# A helical minibinder against a Streptomyces peroxiredoxin

The residue to keep your eye on is a cysteine, the kind that peroxiredoxins use to reduce peroxides. Our target was the thioredoxin-dependent peroxiredoxin of Streptomyces ipomoeae, and the binder was a helical protein of 86 residues. Nothing here was made or assayed: every structure and every effect on binding is a prediction.

The target sequence: MSERLQPGDVAPAFTLPDADGNEVSLSDHKGRKVIVYFYPAALTPGCTKQACDFTDNLDLLAGAGYDVIGISPDTPEKLAKFREKESLKVTLLGDPDKQVLDAYGAFGEKKNYGKTYMGVIRSTIVVDEEGKVERALYNVRATGHVAKIIKDLGI

The starting binder: ELYYEGKISLEEVKKIEKEIIDYYEKLEENMTEEGKRIIDALMAIHLYLVLRRFIKKNVKRMSDEALDYAMNQADHYYTMFEYYLQ

Co-folded model of the target and the binder:
């Protein structure tokens, strides 16, 4: 398992398909700050709330200089269904091989009531204009997180 | 309904979880490891569906803590189900 990121690290590069199958790279966002968030699964309640909250605040974040990218292990087809059902505007990328999730430290062992499984650690990484990690937040909540990150960033 | 004092608490959601988990733990007691994986998958999807329906029905009556917990648990049980089916 890859180590968790820290402020000052070079953010791992990625090129991943979006809901339409188009390739999106981290480097496409050079010159702007990027909120890269990782979530377990499209169409589940908490992941839906998080994506809807980012969508509702996308214009505010863009005006403050932030792009937003959500990454999950879902296929582009599932992401397209997610986007349509929830009227999402946030960019959603699929990482079905989990290579980018692993590189960001967002994939690992999870425990619940003594049962263990491998899954996505809900995380938010803020990448600066030069591609360096500015903030690395792991084990974040599904609800209230977008409001908290907006407040913490001073927006 | 606006004058109804009790909001659904975190502990009420945990009670729902525990009742279902206890049921499946009994079913696992004498099973093989493969049987336990099947029961764990059934438990996970059962918990997911129960929590998803519970949230949909009760969201306006749930405390912020209960709602956040239930949403996170539903997400976890869905991905747990997928893991145990592999």
């Amino acid at each position: 398992m890859s180590e968790r990121l820290q402020p000052g690290d070079v953010a791992p590069a990625f090129t991943l398909p979006d809901a339409d199958g188009n390739e999106v790279s981290l480097s496409d966002h050079k010159g702007r700050k990027v909120i890269v968030y990782f979530y377990p699964a499209a169409l589940t309640p908490g992941c839906t709330k998080q994506a809807c909250d980012f969508t509702d605040n996308l214009d505010l974040l863009a005006g403050a200089g932030y792009d937003v990218i959500g990454i999950s292990p879902d296929t582009p087809e599932k992401l397209a269904k997610f986007r349509e059902k929830e009227s999402l505007k946030v960019t959603l990328l699929g990482d079905p091989d989990k290579q980018v999730l692993d590189a960001y430290g967002a994939f690992g062992e999870k425990k619940n009531y003594g049962k263990t499984y491998m899954g996505v650690i809900r995380s938010t990484i803020v990448v600066d204009e030069e591609g360096k990690v500015e903030r690395a937040l792991y084990n974040v909540r599904a609800t209230g997180h977008v409001a908290k990150i907006i407040k913490d960033l001073g927006i | 309904e606006l004058y109804y004092e009790g909001k659904i608490s975190l502990e009420e959601v945990k009670k729902i979880e525990k009742e279902i988990i206890d049921y499946y733990e009994k079913l696992e007691e004498n099973m093989t490891e493969e049987g336990k994986r099947i029961i764990d998958a059934l438990m996970a999807i059962h918990l997911y569906l129960v929590l998803r329906r519970f949230i949909k029905k009760n969201v306006k009556r749930m405390s912020d803590e209960a709602l956040d917990y239930a949403m996170n648990q539903a997400d976890h049980y869905y991905t747990m189900f997928e893991y145990y089916l592999q």

The binder's third helix lay across the target's Cys47, with its Asp75 hydrogen-bonded to the backbone there. Its first and second helices reached the target's Tyr113 and Lys115. A script chose the changes, and each mutant was compared with the best design up to that point, which I'll call the parent sequence.

## The two flanks of the site

The first mutant changed isoleucine 21 to valine and asparagine 72 to glutamine, and the modelled interaction got stronger. Valine still rested against the target's Tyr113, although the binder's Tyr69 lost its hydrogen bond to that ring. Asn72 had only grazed the target's Arg122 and Ala142, whereas glutamine, a carbon longer, hydrogen-bonded to the Ala142 backbone. That reach may have helped, but the changes came together and neither can claim the credit. Both entered the parent sequence.

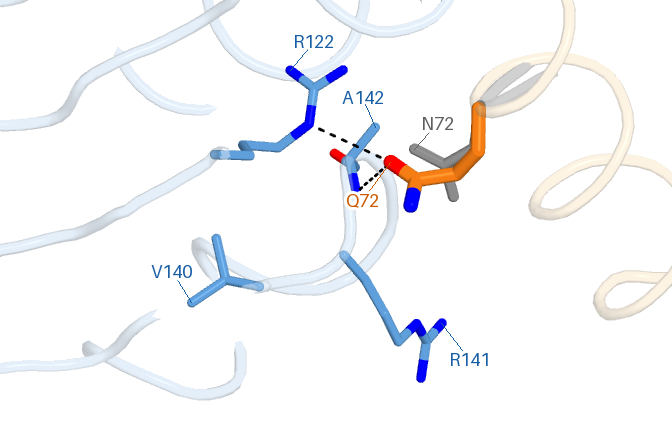
Asparagine 72 to glutamine near target Arg122, Arg141 and Ala142, with the old side chain gray, the new one orange and the target's residues blue. Here and below, any dashes link polar atoms that lie close in one sampled model; only those that persist from model to model count as bonds in the text.

Changing glutamate 28 to leucine, in the first helix, left the modelled interaction about the same. Leucine gave up a salt bridge to the target's Lys115 and hardly touched it. The binder's Glu25 took up that pairing, which may have covered the loss. The parent sequence stayed.

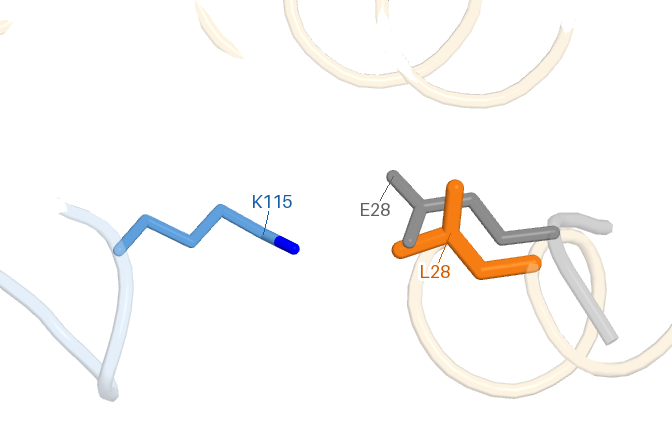
Glutamate 28 to leucine beside target Lys115.

Alanine 41 to phenylalanine, with tyrosine 84 to leucine, scored level with the parent sequence and was set aside. Binder position 41, in the second helix, had no lasting target contact with either side chain. Near the end of the third helix, leucine lost the tyrosine's hydrogen bond to the target's Thr116 backbone, so that bond looked dispensable.

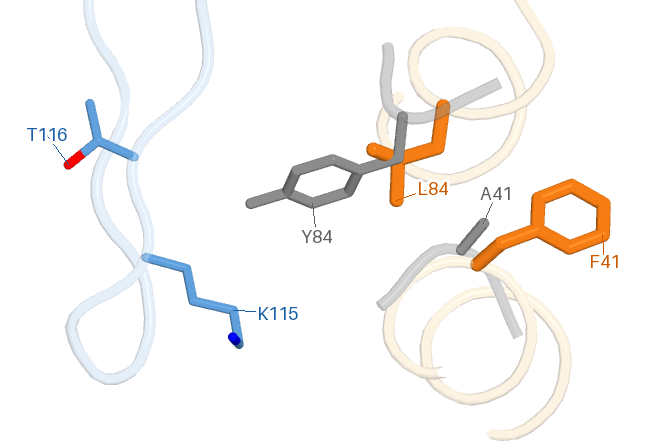
Tyrosine 84 to leucine and alanine 41 to phenylalanine, shown with target Lys115 and Thr116.

Valine 21 to leucine and methionine 71 to leucine together made no real difference to the modelled interaction. Leu21 leaned on the target's Tyr113 as valine had. In the third helix, Leu71 still covered the target's Pro45 and Gly46, though it no longer reached Lys49. Both sites apparently tolerated another aliphatic side chain, but neither change was kept.

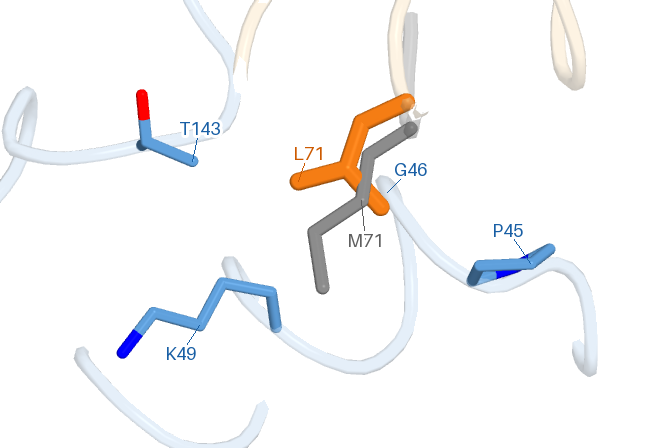
Methionine 71 to leucine near target Pro45, Gly46 and Lys49.

## Along the target's 112 to 118 segment

With tyrosine 83 changed to methionine, the mutant scored far below the parent sequence. The tyrosine, late in the third helix, had lain against the target's Tyr117 and Met118. The mutant could not be placed on the target with confidence, so I can't describe new contacts. Presumably a flexible chain was a poor substitute for a broad, rigid ring. Tyrosine stayed.

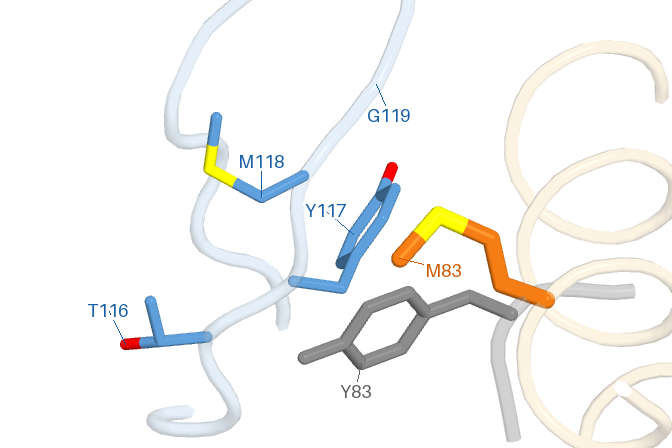
Tyrosine 83 to methionine beside target Tyr117 and Met118.

Changing glutamate 17 to aspartate strengthened the modelled interaction. Both acids sat against the target's Tyr113 from the first helix, and the differences appeared elsewhere. The binder's Asp68 traded its salt bridge with the target's Arg141 for a hydrogen bond to the Ala142 backbone. Binder Gln72 settled against Ala142, and binder His76 gained a backbone hydrogen bond with target Tyr117. Perhaps the shorter acid let the binder seat itself differently. Asp17 joined the parent sequence.

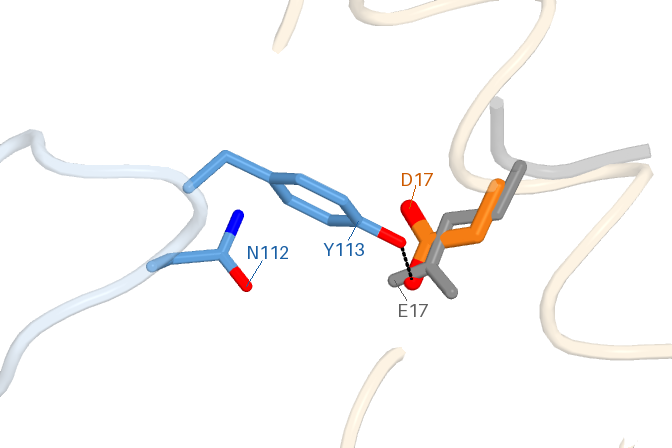
Glutamate 17 to aspartate near target Asn112 and Tyr113.

When glutamate 28 was changed to aspartate, the modelled interaction became much weaker. The salt bridge to the target's Lys115 survived. However, binder Asp17 came off Tyr113, and binder Asp68 and Gln73 lost hydrogen bonds to the target's Ala142 and Asn112. Since leucine had been tolerated here, the bridge itself was probably not the issue. A shorter acid may have held it only by shifting the binder, and aspartate also favors helices less than either alternative. The change was dropped.

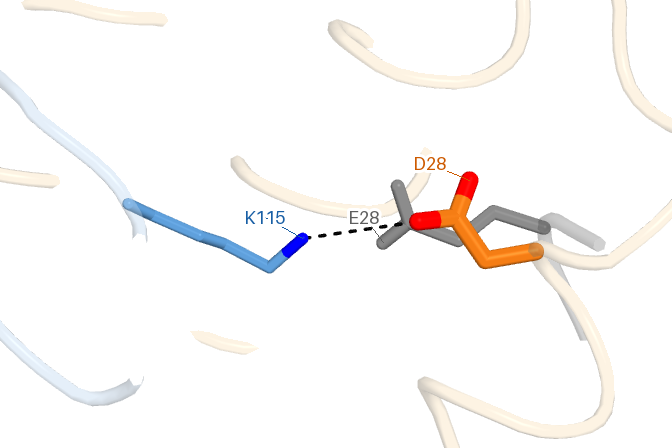
Glutamate 28 to aspartate beside target Lys115.

Methionine 43 to isoleucine, in the second helix, put the mutant far below the parent sequence. Met43 had touched the target's Lys115 in the starting design, but neither side chain had a steady contact in this comparison. Binder Asp68 regained its bridge to Arg141, and binder His76 lost its backbone bond with Tyr117. Those shifts hardly explain so large a drop, though a beta-branched residue might have disturbed the binder's own packing. Methionine remained.

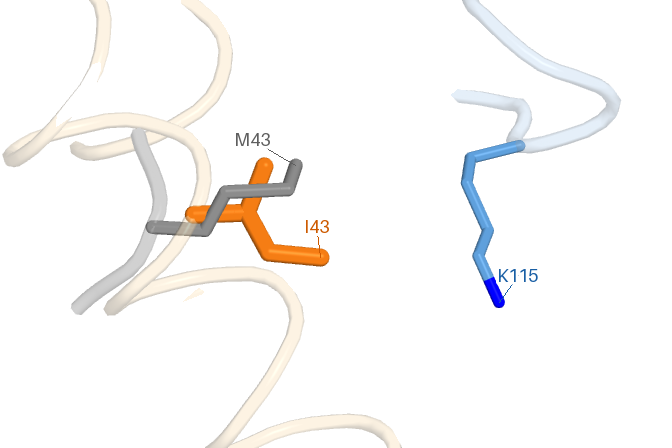
Methionine 43 to isoleucine, shown with target Lys115.

## The third helix across the cysteine pocket

Methionine 71 to glutamine, paired with tyrosine 84 to phenylalanine, gave a weaker modelled interaction. Glutamine kept the target's Pro45 and hydrogen-bonded to Thr143, but left Gly46 and Lys49. Phe84 leaned on Lys115, which the tyrosine had only brushed. Meanwhile binder Asp68 lost its bonds to the target's Ala142 and Thr143 backbone, while regaining the Arg141 bridge. A polar group at 71 may have competed with it, although the pair cannot be separated. Neither was kept.

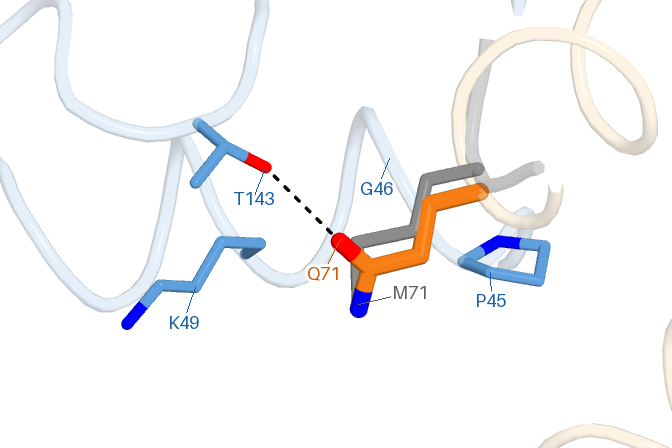
Methionine 71 to glutamine near target Pro45, Gly46, Lys49 and Thr143.

The modelled interaction held steady when tyrosine 77 was changed to phenylalanine. Without the hydroxyl, the hydrogen bond to the target's Asn112 disappeared, but the ring stayed against that residue and also met Tyr113. The hydroxyl seemed to add little, and the parent sequence stood.

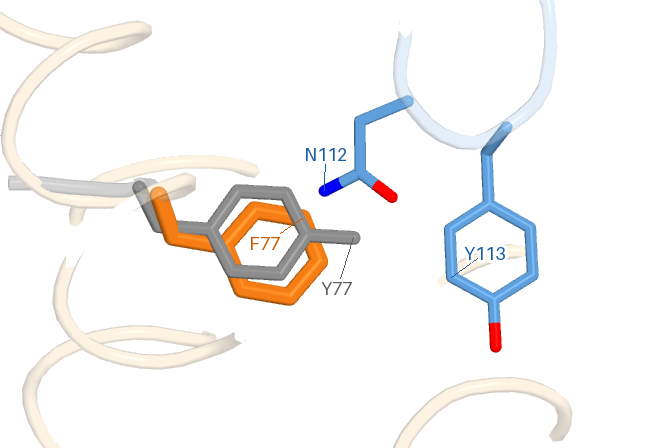
Tyrosine 77 to phenylalanine beside target Asn112 and Tyr113.

A mutant combining glutamate 28 to aspartate with aspartate 75 to tryptophan scored far below the parent sequence and was discarded. No reliable arrangement of the complex emerged. Asp75 had hydrogen-bonded to the target's Thr44 and the backbone of Gly46 and Cys47, and formed a salt bridge with Arg122. A bulky, neutral ring could hardly do that job. Still, Asp28 alone had already caused a large drop, so this result did not isolate tryptophan.

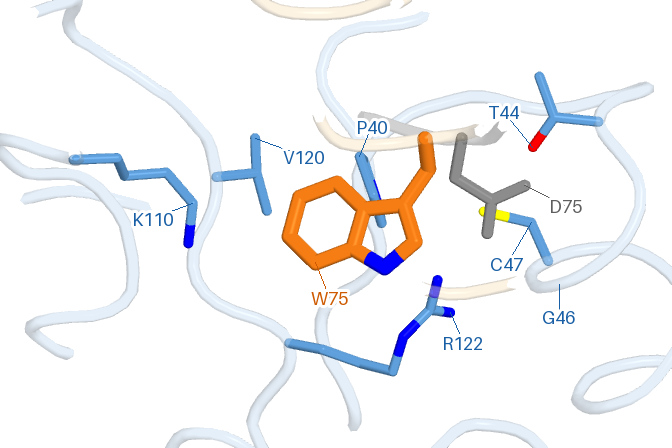
Aspartate 75 to tryptophan among target Thr44, Gly46, Cys47 and Arg122.

Arginine 52 to lysine and tyrosine 77 to valine together scored on a par with the parent sequence. Either basic residue, on the second helix, only skimmed the target's Pro45. Valine left Asn112 and touched Tyr113, while binder His76 lost its hydrogen bonding with Tyr117. Position 77 apparently did not need a ring, but neither change went forward.

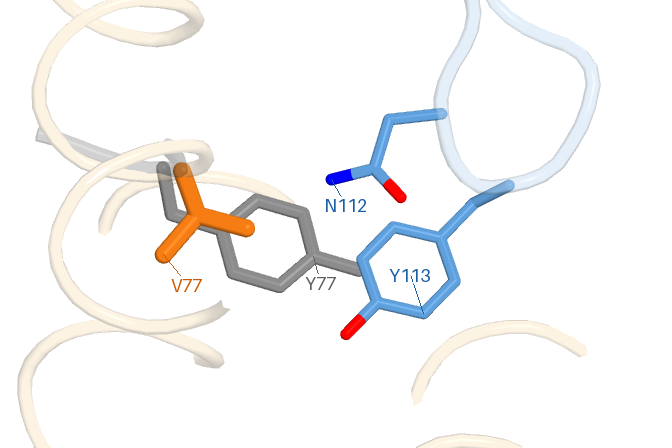
Tyrosine 77 to valine beside target Asn112 and Tyr113.

Next came glutamate 25 to methionine with aspartate 75 to tyrosine, and the modelled interaction was far weaker. In the first helix, Glu25 had barely met the target's Tyr113, and methionine lay against Lys115. Tyr75 reached the target's Pro40, Lys110 and Val120 backbone, abandoning the aspartate's bonds around Cys47 and its bridge to Arg122. Binder Asp68 also lost its hold on the target backbone. I suspect the missing carboxylate, though Met25 may have contributed. Both were discarded.

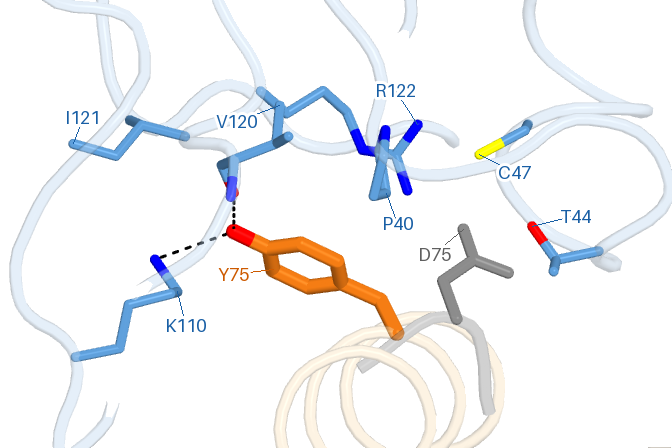
Aspartate 75 to tyrosine among target Pro40, Thr44, Cys47, Lys110, Val120 and Arg122.

## Polar contacts on either side of the pocket

Aspartate 68 to tryptophan, together with glutamine 72 to lysine, weakened the modelled interaction. Tryptophan still lay against the target's Arg141 but lost the aspartate's hydrogen bonds to Ala142 and Thr143. Lysine made no lasting contact where glutamine had touched Arg141 and Ala142, and its charge probably suited the nearby arginines poorly. A new bridge from binder Glu65 to Arg141 was evidently not enough, and the parent sequence stayed.

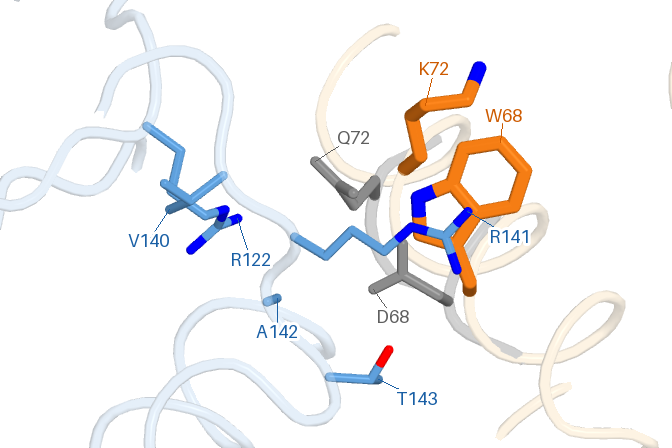
Aspartate 68 to tryptophan and glutamine 72 to lysine near target Arg141, Ala142 and Thr143.

Changing histidine 76 to asparagine lifted the mutant above the parent sequence. Histidine had lain against the target's Asn112 and Tyr117 and hydrogen-bonded to the latter. Asparagine gave up that packing but hydrogen-bonded to both Lys110 and Tyr117. Binder Gln72 slipped off Arg141, and binder Tyr77 lost its hydrogen bond to Asn112. The compact amide, both donor and acceptor, may have fitted this polar spot better. It was kept.

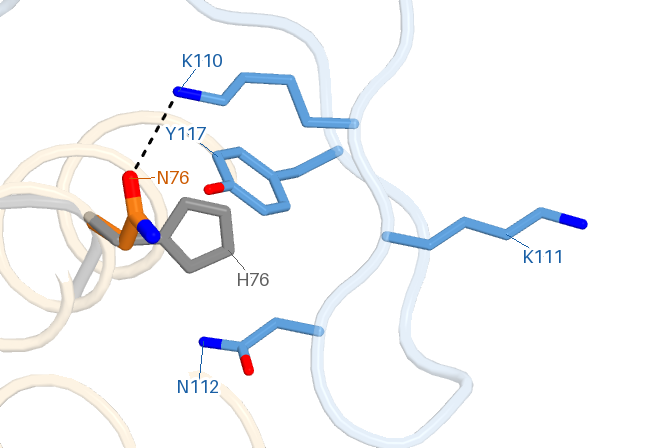
Histidine 76 to asparagine near target Lys110, Asn112 and Tyr117.

## What this target wants

That mutant was the best overall, carrying Asp17, Val21, Gln72 and Asn76. It scored far above the starting design, with a confidently predicted interface.

Its sequence: ELYYEGKISLEEVKKIDKEIVDYYEKLEENMTEEGKRIIDALMAIHLYLVLRRFIKKNVKRMSDEALDYAMQQADNYYTMFEYYLQ

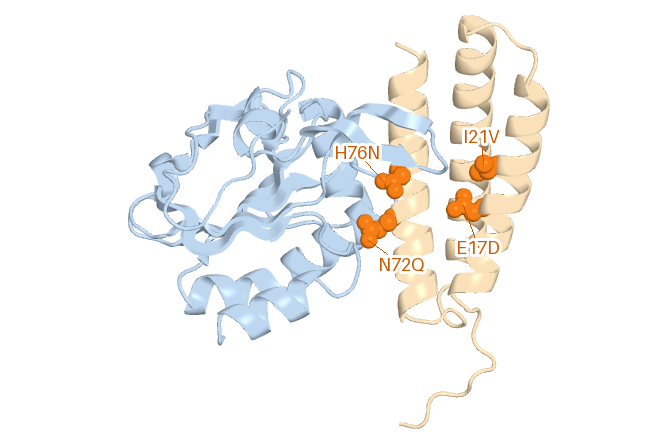
The final complex, with the target pale blue, the binder pale orange and side chains that differ from the start as orange spheres.

The predictions favor a binder anchored by its third helix. They favor aspartate at 75, facing the target's Cys47 backbone and Arg122, and aspartate at 68 for Ala142 and Thr143, though both were replaced only alongside other changes. Neutral amides suited 72, by the target's Ala142, and 76, by Lys110 and Tyr117. Position 71 suited a nonpolar chain over the target's Pro45, and 83 preferred tyrosine against Tyr117 and Met118.

On the flank, the models favor a short acid at binder position 17 and an aliphatic residue at 21, both against the target's Tyr113. Positions 77 and 84 looked forgiving. The predictions argue against aspartate at 28, isoleucine at 43 and methionine at 83 and, less directly, against large rings in place of the anchoring aspartates.